The target was a thioredoxin family protein from Ectobacillus.

Target sequence: MAIVNATDESFSDSVQDGFVLVGFWAPWSRASHMTETVLKELDEQWGDRLRVVRVNVDRCQAVAYQLGITSIPTWVLFKEGNPFKHITDSQPKSFLDNILQKHI

Starting antibody, heavy and light variable domains, each numbered sequentially from its first residue: VH: QVQLVQSGAEVKKPGSSVKVSCKASGGTFSNFGISWVRQAPGQGLEWMGGILTLFGTKNYAQKFQGRVTITADESTSTAYMELSSLRSEDTAVYYCARAQFYINSESGNFHQLLDIWGQGTTVTVSS VL: QSALTQPASVSASPGQSITISCTGTSSDIGDNDGVSWYQQHPGKAPKLLIFDVSKRPSGVSHRFSGSKSGNTASLTISGLQAEDEADYYCSSYLSNNKHVFGTGTKVTVL

Predicted structure:
């Protein structure tokens, strides 16, 4: 599994190149734990066209703050080191696939 | 309360470079980006580029690509803008501003606003 | 990247309302809600008045309002006051992660 668990220190390197899907989660949020299966499936499906990164908001507060993340689970699609699309926690996998097809 | 304090005025010769500093205080430097905006005498505002301090991502206006370098030093909470190969038309006030992301709830798009500005740094380029 | 187009100047008497236009392309304005407005008094740094087309930051008077129709964003100043005499700039945050400013509008209070 090529899912990267980022820290505030490693986040920059994780998102600089290409398309990166970042999933924001926390141990205290049951809903955000269900995102792991979705991320694994997307990582397998898209291969080298998409990097998948997880951010524990309790351990990466600066990342969450700079991006304006106020709820979890939340997904952010990065392109070449810039965030460009916020995807809400109610999004099913097929909806995420549709968004990725439009931008990848 | 975040404040941005810039380095002092500079007088430069054509062909040289200038490096302006922008020190942030009263907040967490890694929580926001820094944009640089200049204003020539009697002219409007012109965006030059910016940096996302935590991510290290840099974006430059095409007009300045190749002449401008924007950096940040998290340990000193200071951003820098360096403009090389100076010409007389580079005479301007150079501002730094805090760049903050927000998310438009209907589109899901990320946008930036510039809500806190430094006092400006006058750079005069003359022979 | 071309600047957004604004009228060079607008003037009105105290108590009146004025509207400043800001015109770009569909990608700059029409399909883009990343529009902001800034006020700049002489010798001072700009101050954010409006973001996201129509939202006011805390501390900005309700006399300032923003809107958008087609490729034109608008700033309205109601109940014009002497301290509103300043330069006003629109800006847009573009999909390529760059900012573009408008040409600026000088507001004169008669």
């Amino acid at each position: 599994m090529a899912i990267v668990n980022a820290t505030d220190e490693s986040f920059s390197d994780s998102v600089q190149d290409g398309f990166v899907l970042v999933g924001f989660w926390a141990p205290w949020s049951r809903a955000s734990h269900m995102t792991e299966t979705v991320l694994k499936e997307l990582d397998e499906q898209w291969g080298d066209r998409l990097r998948v990164v997880r951010v524990n908001v309790d351990r990466c507060q600066a990342v969450a703050y700079q991006l304006g993340i106020t709820s979890i689970p939340t997904w952010v699609l990065f392109k070449e080191g810039n965030p460009f699309k916020h995807i809400t926690d109610s999004q099913p996998k097929s909806f995420l696939d549709n968004i990725l097809q439009k931008h990848i | 309360q975040v404040q941005l304090v810039q380095s002092g005025a500079e007088v430069k010769k054509p062909g040289s470079s200038v490096k302006v500093s922008c020190k942030a205080s009263g907040g967490t430097f890694s929580n926001f980006g820094i944009s640089w905006v200049r204003q020539a005498p009697g002219q409007g505002l012109e965006w030059m580029g910016g940096i996302l301090t935590l991510f290290g991502t840099k974006n430059y206006a095409q007009k300045f690509q190749g002449r401008v370098t924007i950096t940040a030093d998290e340990s000193t909470s200071t951003a820098y803008m360096e403009l090389s190969s100076l010409r007389s038309e580079d005479t301007a006030v150079y501002y730094c501003a805090r760049a903050q992301f927000y998310i438009n709830s209907e589109s899901g798009n990320f946008h930036q606003l510039l809500d806190i500005w430094g006092q400006g740094t006058t750079v005069t380029v003359s022979s | 990247q071309s600047a957004l187009t604004q009228p060079a100047s607008v003037s009105a008497s105290p108590g009146q309302s004025i509207t400043i236009s800001c015109t770009g392309t569909s990608s700059d304005i029409g399909d883009n809600d990343g529009v902001s407005w800034y006020q700049q008094h002489p010798g001072k740094a700009p101050k954010l008045l409006i973001f996201d087309v129509s939202k006011r930051p805390s501390g900005v008077s309700h006399r300032f309002s923003g809107s958008k129709s087609g490729n034109t964003a608008s700033l309205t100043i109601s109940g014009l006051q002497a301290e509103d005499e300043a330069d006003y700039y629109c800006s847009s945050y573009l999909s390529n992660n760059k900012h573009v400013f408008g040409t600026g509008t000088k507001v004169t209070v008669l």

The structures and the binding outcomes below all came from computer prediction; none was measured in a laboratory.

Trial 1 took the starting design as the baseline and made four mutations in the heavy chain: S30→P in CDR-H1, L54→F and T57→W in CDR-H2, and S107→K in CDR-H3. S30 had made a backbone H-bond to the target's Q66, and L54 had packed against A62 and V63. T57 had H-bonded to Q16 and to the backbone of G81, while S107 had made a backbone H-bond to K85. Put simply, the four together were predicted to make this binder stick to the target far less tightly, so the baseline stayed. The model could not place the new side chains with confidence, so their contacts cannot be read. One possible factor was the positive charge of K107 arriving near the target's own K85, but nothing separated the four.

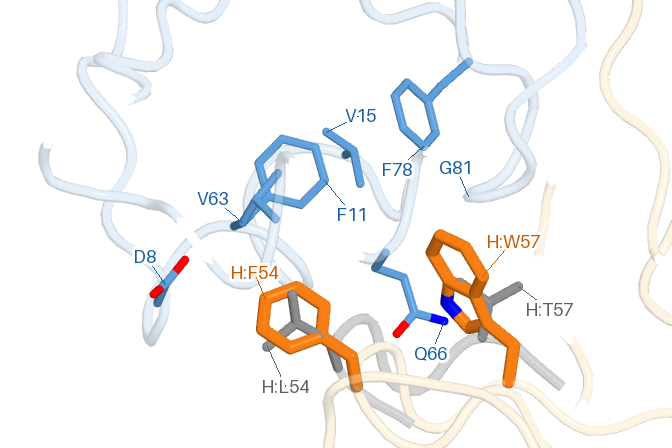
Close-up of heavy L54→F and T57→W, with old side chains in gray, new ones in orange and target residues D8, F11, V15, V63, Q66, F78 and G81 in blue. These views use one predicted model apiece and draw its polar contacts as dashes; the text counts only contacts that most of the models share.

Trial 2 paired heavy L54→N in CDR-H2 with heavy N109→I in CDR-H3. L54 had packed on the target's A62 and V63; N109 had H-bonded to K85. Predicted affinity class for the pair: improved, and both mutations were carried into the new baseline. N54 now H-bonded to Q66, and I109 packed against F84, although the backbone H-bonds from heavy S30 and F32 to Q66 were gone. A greasy side chain beside the target's phenylalanine may have helped, but the trial could not say which mutation mattered.

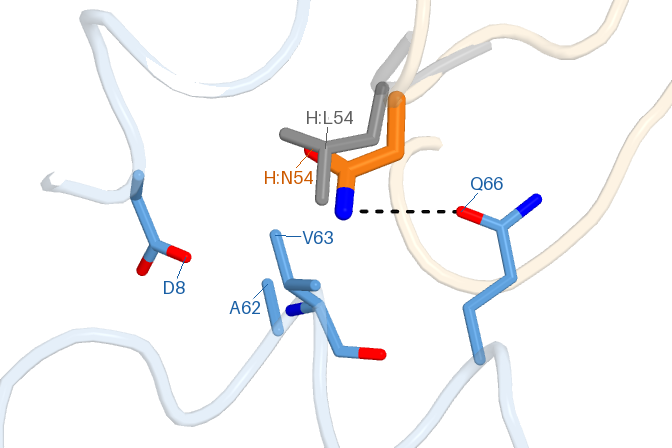
Close-up of heavy L54→N beside target residues D8, A62, V63 and Q66.

Trial 3 made heavy N59→S in CDR-H2 and heavy F110→L in CDR-H3. N59 had H-bonded to the target's N82. F110 had lain across L67, V76, P83, F84, K85 and H86, with its backbone H-bonded to that of F84. For the binder carrying both, the association with the target was predicted to be strongly disfavored relative to the baseline, which was kept. S59 made no lasting contact, and L110 no longer reached L67 or V76. I109 also lost F84, and light N97 gave up N82, where light N96 now packed. The smaller side chains probably left contacts unfilled, though the two losses could not be weighed separately.

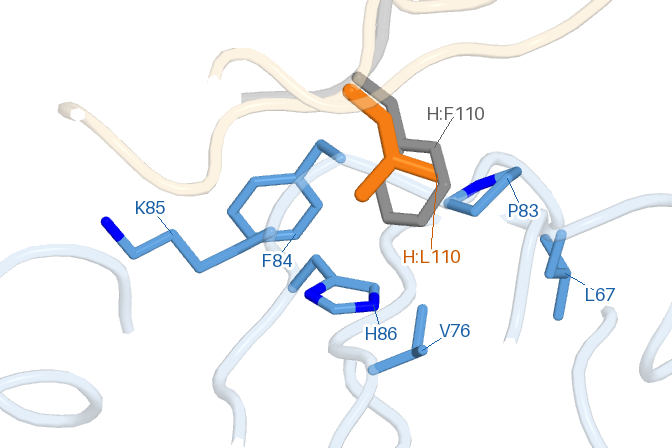
Close-up of heavy F110→L with target residues L67, V76, P83, F84, K85 and H86.

Trial 4 combined heavy N31→I in CDR-H1, N54→L in CDR-H2, and I109→N and F110→L in CDR-H3. N31 had packed on the target's Y65, N54 had H-bonded to Q66, I109 had packed on F84, and F110 had covered the broad patch from L67 to H86. Put simply, this set was predicted to make the binder hold the target much less tightly, and the baseline stood. I31 still packed on Y65, and L54 packed on A62, V63 and Q66. N109 returned to an H-bond with K85, and L110 again missed L67 and V76. Lost hydrophobic contact in CDR-H3 was a plausible cause, but the mutations came as a group.

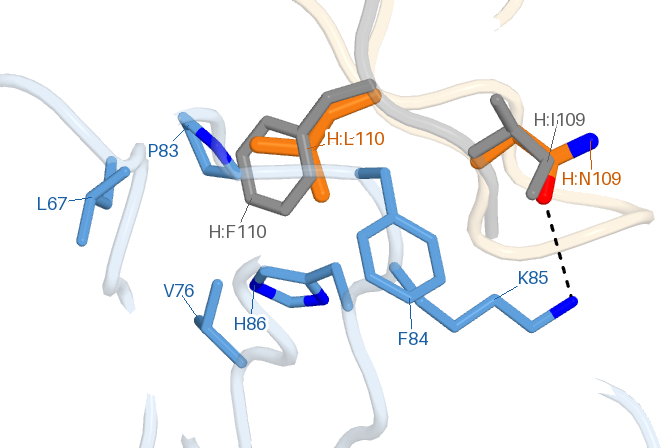
Close-up of heavy F110→L and I109→N with target residues L67, V76, P83, F84, K85 and H86.

Trial 5 tested heavy N54→L alone. In the baseline, N54 H-bonded to the target's Q66. Predicted affinity class for N54→L: unaltered, so the baseline kept its asparagine. L54 packed on A62, V63 and Q66 instead. Hydrophobic packing seems to have made up for the lost H-bond.

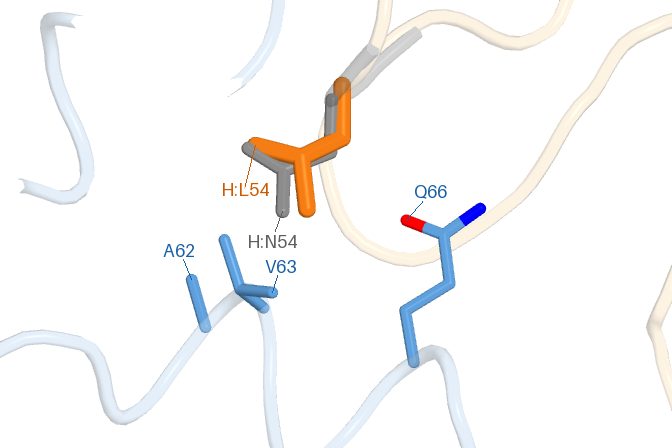
Close-up of heavy N54→L with target residues A62, V63 and Q66.

Trial 6 changed heavy F55→W, also in CDR-H2. F55 had packed on the target's F11, Q66, L67, F78 and P83, with a backbone H-bond to Q16. For the binder carrying F55→W, the association with the target was predicted to be on par with the baseline, which was retained. W55 added contacts with S12 and V15 and an H-bond to the backbone of G81, but it left P83, and I109 lost its packing on F84. The larger aromatic ring probably gained about as much as it gave up.

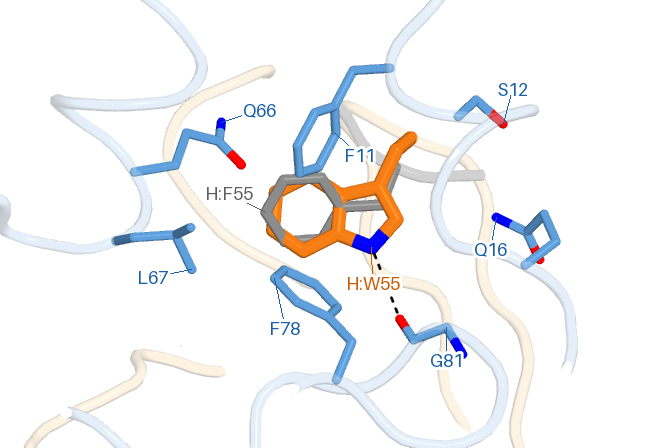
Close-up of heavy F55→W with target residues F11, S12, Q16, Q66, L67, F78 and G81.

Trial 7 brought together heavy F55→L in CDR-H2 and S107→Q, G108→T and F110→L in CDR-H3. F55 and F110 each packed broadly on the target, S107 made a backbone H-bond to K85, and G108 shared a backbone H-bond with H86. Put simply, the set was predicted to make the binder grip the target far less tightly, and none of it was kept. L55 touched only F11, L110 only P83 and F84, and Q107 merely grazed H86, while T108 kept its backbone H-bond. Replacing two aromatic rings with smaller leucines probably cost packing, but the blame could not be divided.

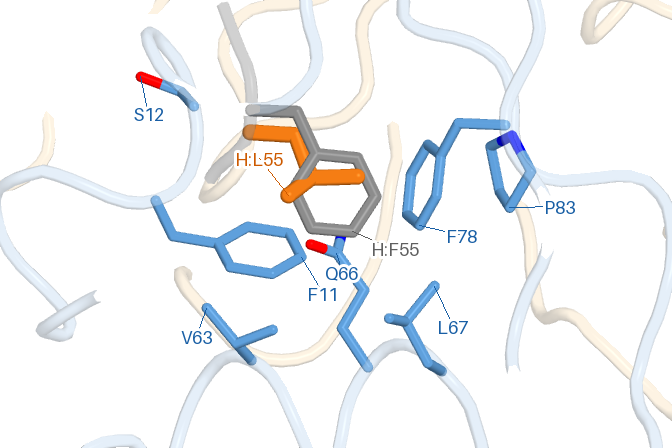
Close-up of heavy F55→L with target residues F11, S12, V63, Q66, L67, F78 and P83.

Trial 8 made heavy F110→L by itself. F110 packed on the target's L67, V76, P83, F84, K85 and H86. Predicted affinity class for F110→L: compromised, so the baseline stayed. L110 kept the last four of those contacts and the backbone H-bond with F84, but lost L67 and V76; I109 also came away from F84. With no other mutation present, the cost could be tied to this position, probably because leucine is smaller and has no ring.

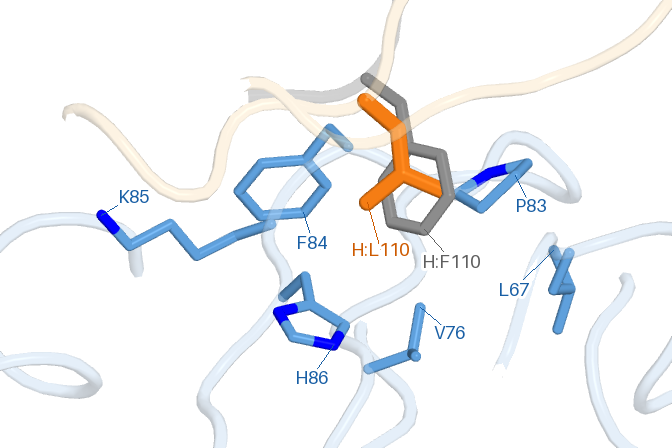
Close-up of heavy F110→L, made alone, with target residues L67, V76, P83, F84, K85 and H86.

Trial 9 joined heavy N31→I in CDR-H1 to heavy N54→L in CDR-H2. N31 packed on the target's Y65, and N54 H-bonded to Q66. For the binder carrying both, the association with the target was predicted to be on par with the baseline, which went on unchanged. I31 still packed on Y65, and L54 packed on A62, V63 and Q66. Both positions seemed to accept either a polar or a greasy side chain.

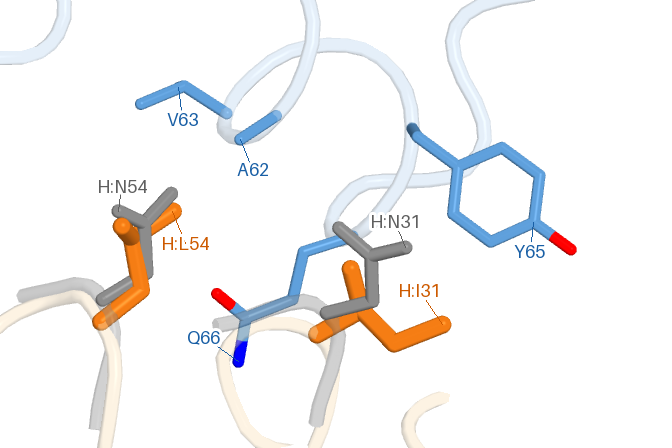
Close-up of heavy N54→L and N31→I with target residues A62, V63, Y65 and Q66.

Trial 10 made heavy L52→F and F55→N, both in CDR-H2. L52 only skimmed the target's G81, N82 and P83, whereas F55 was packed on F11, Q66, L67, F78 and P83. Put simply, the pair was predicted to make the binder cling to the target far less tightly, and it was dropped. F52 touched no more than L52 had. N55 lost all of the packing and kept only an H-bond to the backbone of G81, while T57 lost its H-bonds and N31 left Y65. A small polar side chain probably could not replace the phenylalanine, though L52→F was not tested apart from it.

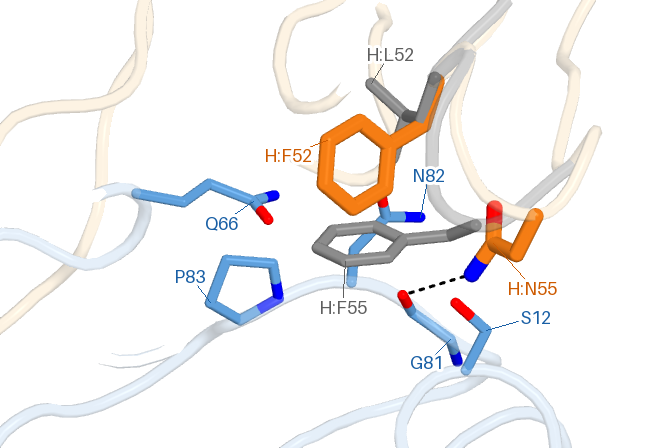
Close-up of heavy F55→N and L52→F, the old binder laid onto the new pose, with target residues S12, Q66, G81, N82 and P83.

Trial 11 changed heavy L52→R alone, at the position that had only skimmed G81, N82 and P83. Predicted affinity class for L52→R: unaltered, and the baseline remained. R52 H-bonded to the target's Q66, light N96 gained contact with N82, and G56 gained a backbone H-bond with G81. Against that, F55 lost its backbone H-bond to Q16, and T57 lost its H-bonds to Q16 and G81. The new polar contacts seem to have roughly balanced the lost ones.

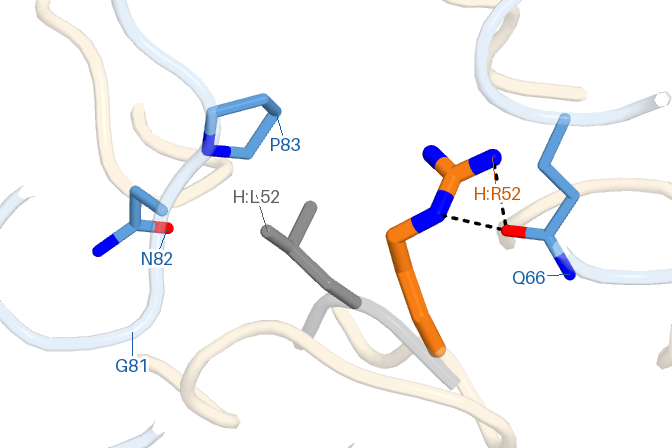
Close-up of heavy L52→R with target residues Q66, G81, N82 and P83.

Trial 12 cut heavy F110→G, removing the ring that spanned L67 to H86. For the binder carrying F110→G, the association with the target was predicted to be strongly disfavored relative to the baseline, which was kept. G110 only brushed H86, and the whole binder shifted on the target. Glycine has no side chain to fill the space, which probably explains much of the loss.

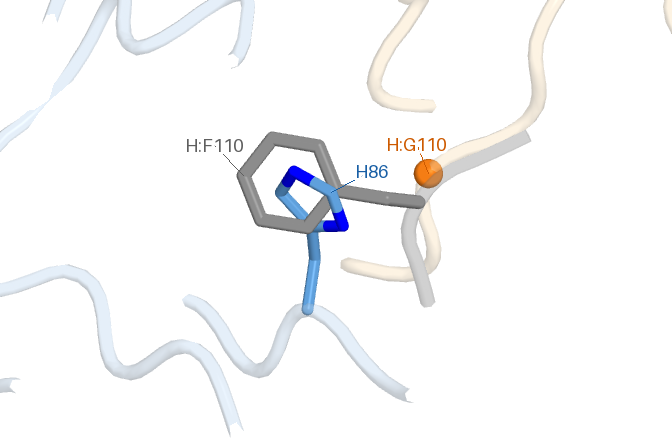
Close-up of heavy F110→G, the old binder laid onto the new pose, with target residue H86.

Trial 13 made heavy S30→T in CDR-H1 and heavy N59→H in CDR-H2. S30 touched the target's A62 and Q66 only lightly; N59 H-bonded to N82. Put simply, the pair was predicted to make the binder stick to the target less tightly, so neither was kept. H59 still H-bonded to N82, and T30 still grazed Q66. T57 lost its H-bond to Q16, but the same loss in trial 11 had come with no predicted cost, so the contacts do not really explain this result.

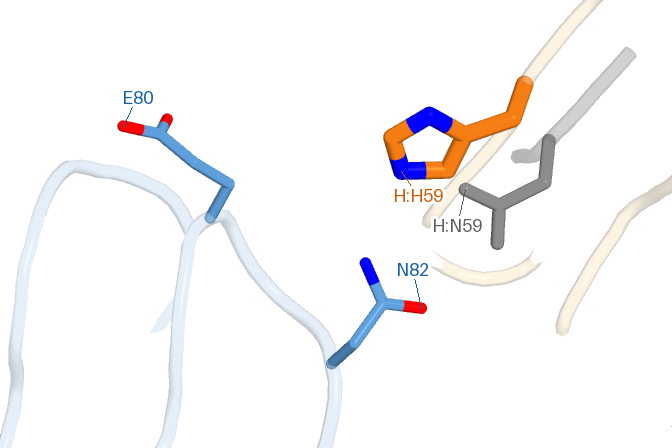
Close-up of heavy N59→H with target residues E80 and N82.

Trial 14 changed heavy F110→Y, at the ring packed on L67, V76, P83, F84, K85 and H86. Predicted affinity class for F110→Y: improved, and Y110 entered the new baseline. It kept every one of those contacts and the backbone H-bond with F84, and its side chain added an H-bond to the backbone of L67. The tyrosine hydroxyl, a polar group on a ring of the same size, was the likely source of the gain.

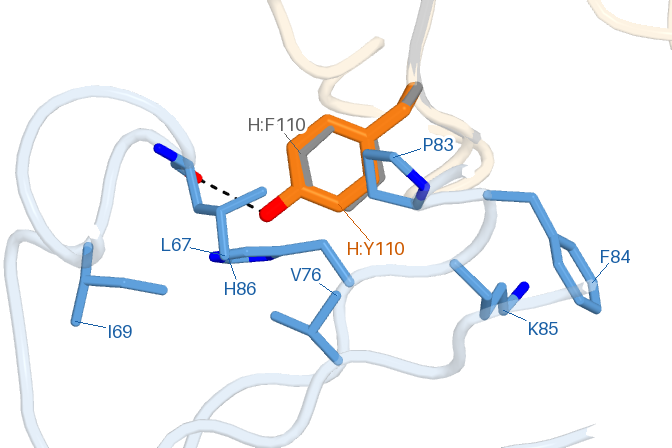
Close-up of heavy F110→Y with target residues L67, I69, V76, P83, F84, K85 and H86.

Trial 15 made four heavy-chain mutations: G33→A in CDR-H1, N54→L in CDR-H2, and A99→V and F101→L in CDR-H3. G33 barely met the target's Q66, N54 H-bonded to it, A99 touched nothing on the target, and F101 packed on P83. For the binder carrying all four, the association with the target was predicted to be favored over the baseline, and all four were carried forward. L54 packed on A62 and Q66, L101 on Q66 and P83, and I109 added K85. A33 and V99 made no lasting contact, and T57 lost its H-bond to Q16. Extra hydrophobic packing may have contributed, but no single mutation can claim the gain.

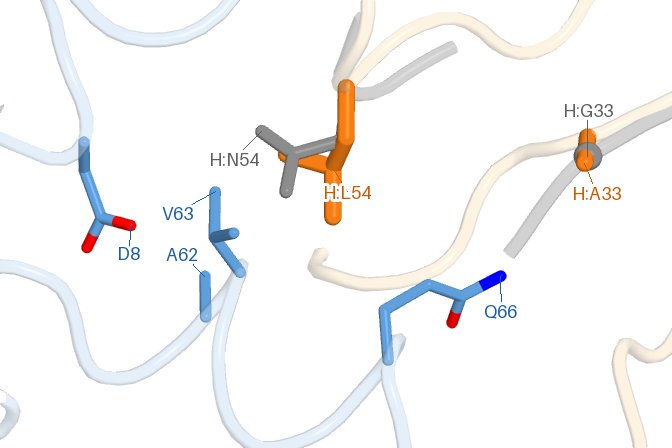
Close-up of heavy N54→L and G33→A with target residues D8, A62, V63 and Q66.

Trial 16 changed heavy Y110→W. Y110 packed along L67 to H86 and H-bonded to the backbone of L67. Put simply, Y110→W was predicted to make this binder stick to the target far less tightly, and the baseline kept its tyrosine. W110 lost that H-bond and the packing on V76, while F55 and L101 both lost Q66. Tryptophan was probably too large for a space that tyrosine filled well.

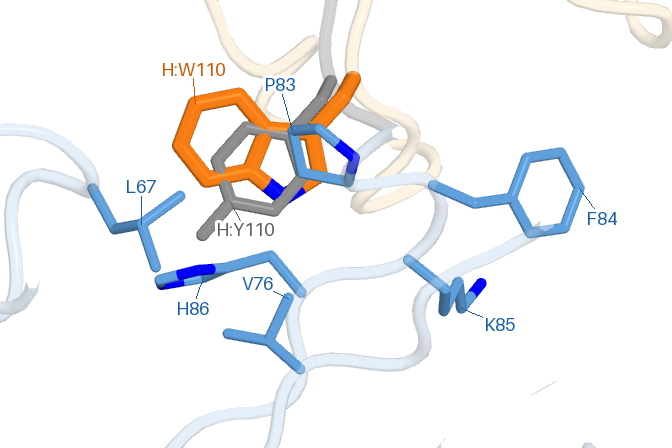
Close-up of heavy Y110→W with target residues L67, V76, P83, F84, K85 and H86.

No further trials followed, so the design set in trial 15 was the overall best, with predicted binding far stronger than the start. It differed from the start by heavy G33→A, A99→V, F101→L, N109→I and F110→Y; position 54 had returned to its original leucine.

Best design, heavy and light variable domains: VH: QVQLVQSGAEVKKPGSSVKVSCKASGGTFSNFAISWVRQAPGQGLEWMGGILTLFGTKNYAQKFQGRVTITADESTSTAYMELSSLRSEDTAVYYCARVQLYINSESGIYHQLLDIWGQGTTVTVSS VL: QSALTQPASVSASPGQSITISCTGTSSDIGDNDGVSWYQQHPGKAPKLLIFDVSKRPSGVSHRFSGSKSGNTASLTISGLQAEDEADYYCSSYLSNNKHVFGTGTKVTVL

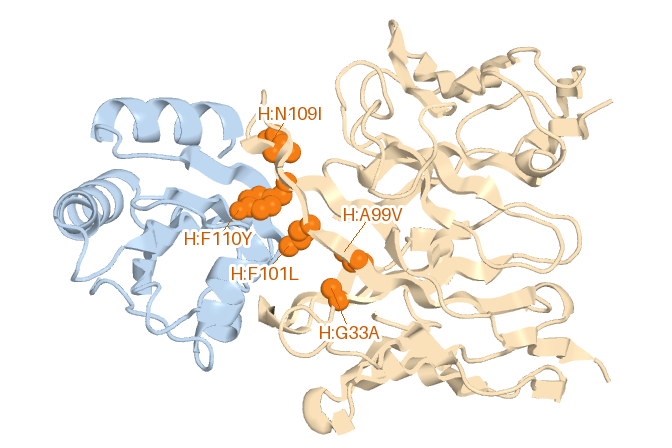
The whole final complex, with the target in pale blue, the binder in pale orange and the side chains that differ from the start as orange spheres.

For this target, the predictions most clearly favored a tyrosine at heavy 110, lying across L67, V76, P83, F84, K85 and H86 and H-bonding to the backbone of L67. Phenylalanine was next best there; leucine, glycine and tryptophan all lost ground. At heavy 55, the predictions favored a large aromatic side chain against F11, Q66, L67 and F78: phenylalanine and tryptophan came out even, while leucine and asparagine appeared only in losing groups. Isoleucine at heavy 109, near F84, looked helpful but was never tested alone. Asparagine at heavy 59, bonded to N82, was the safer choice, since serine and histidine came only in losing pairs. Heavy 107 and 108 were best left as serine and glycine, though their replacements were likewise never isolated. Heavy 31, 52 and 54 were more forgiving, accepting isoleucine, arginine, and either leucine or asparagine, respectively. The changes at heavy 33, 99 and 101 are best treated as a set, because their gain came together. Above all, the predictions warned against shrinking the aromatic side chain at 110 or overfilling its site.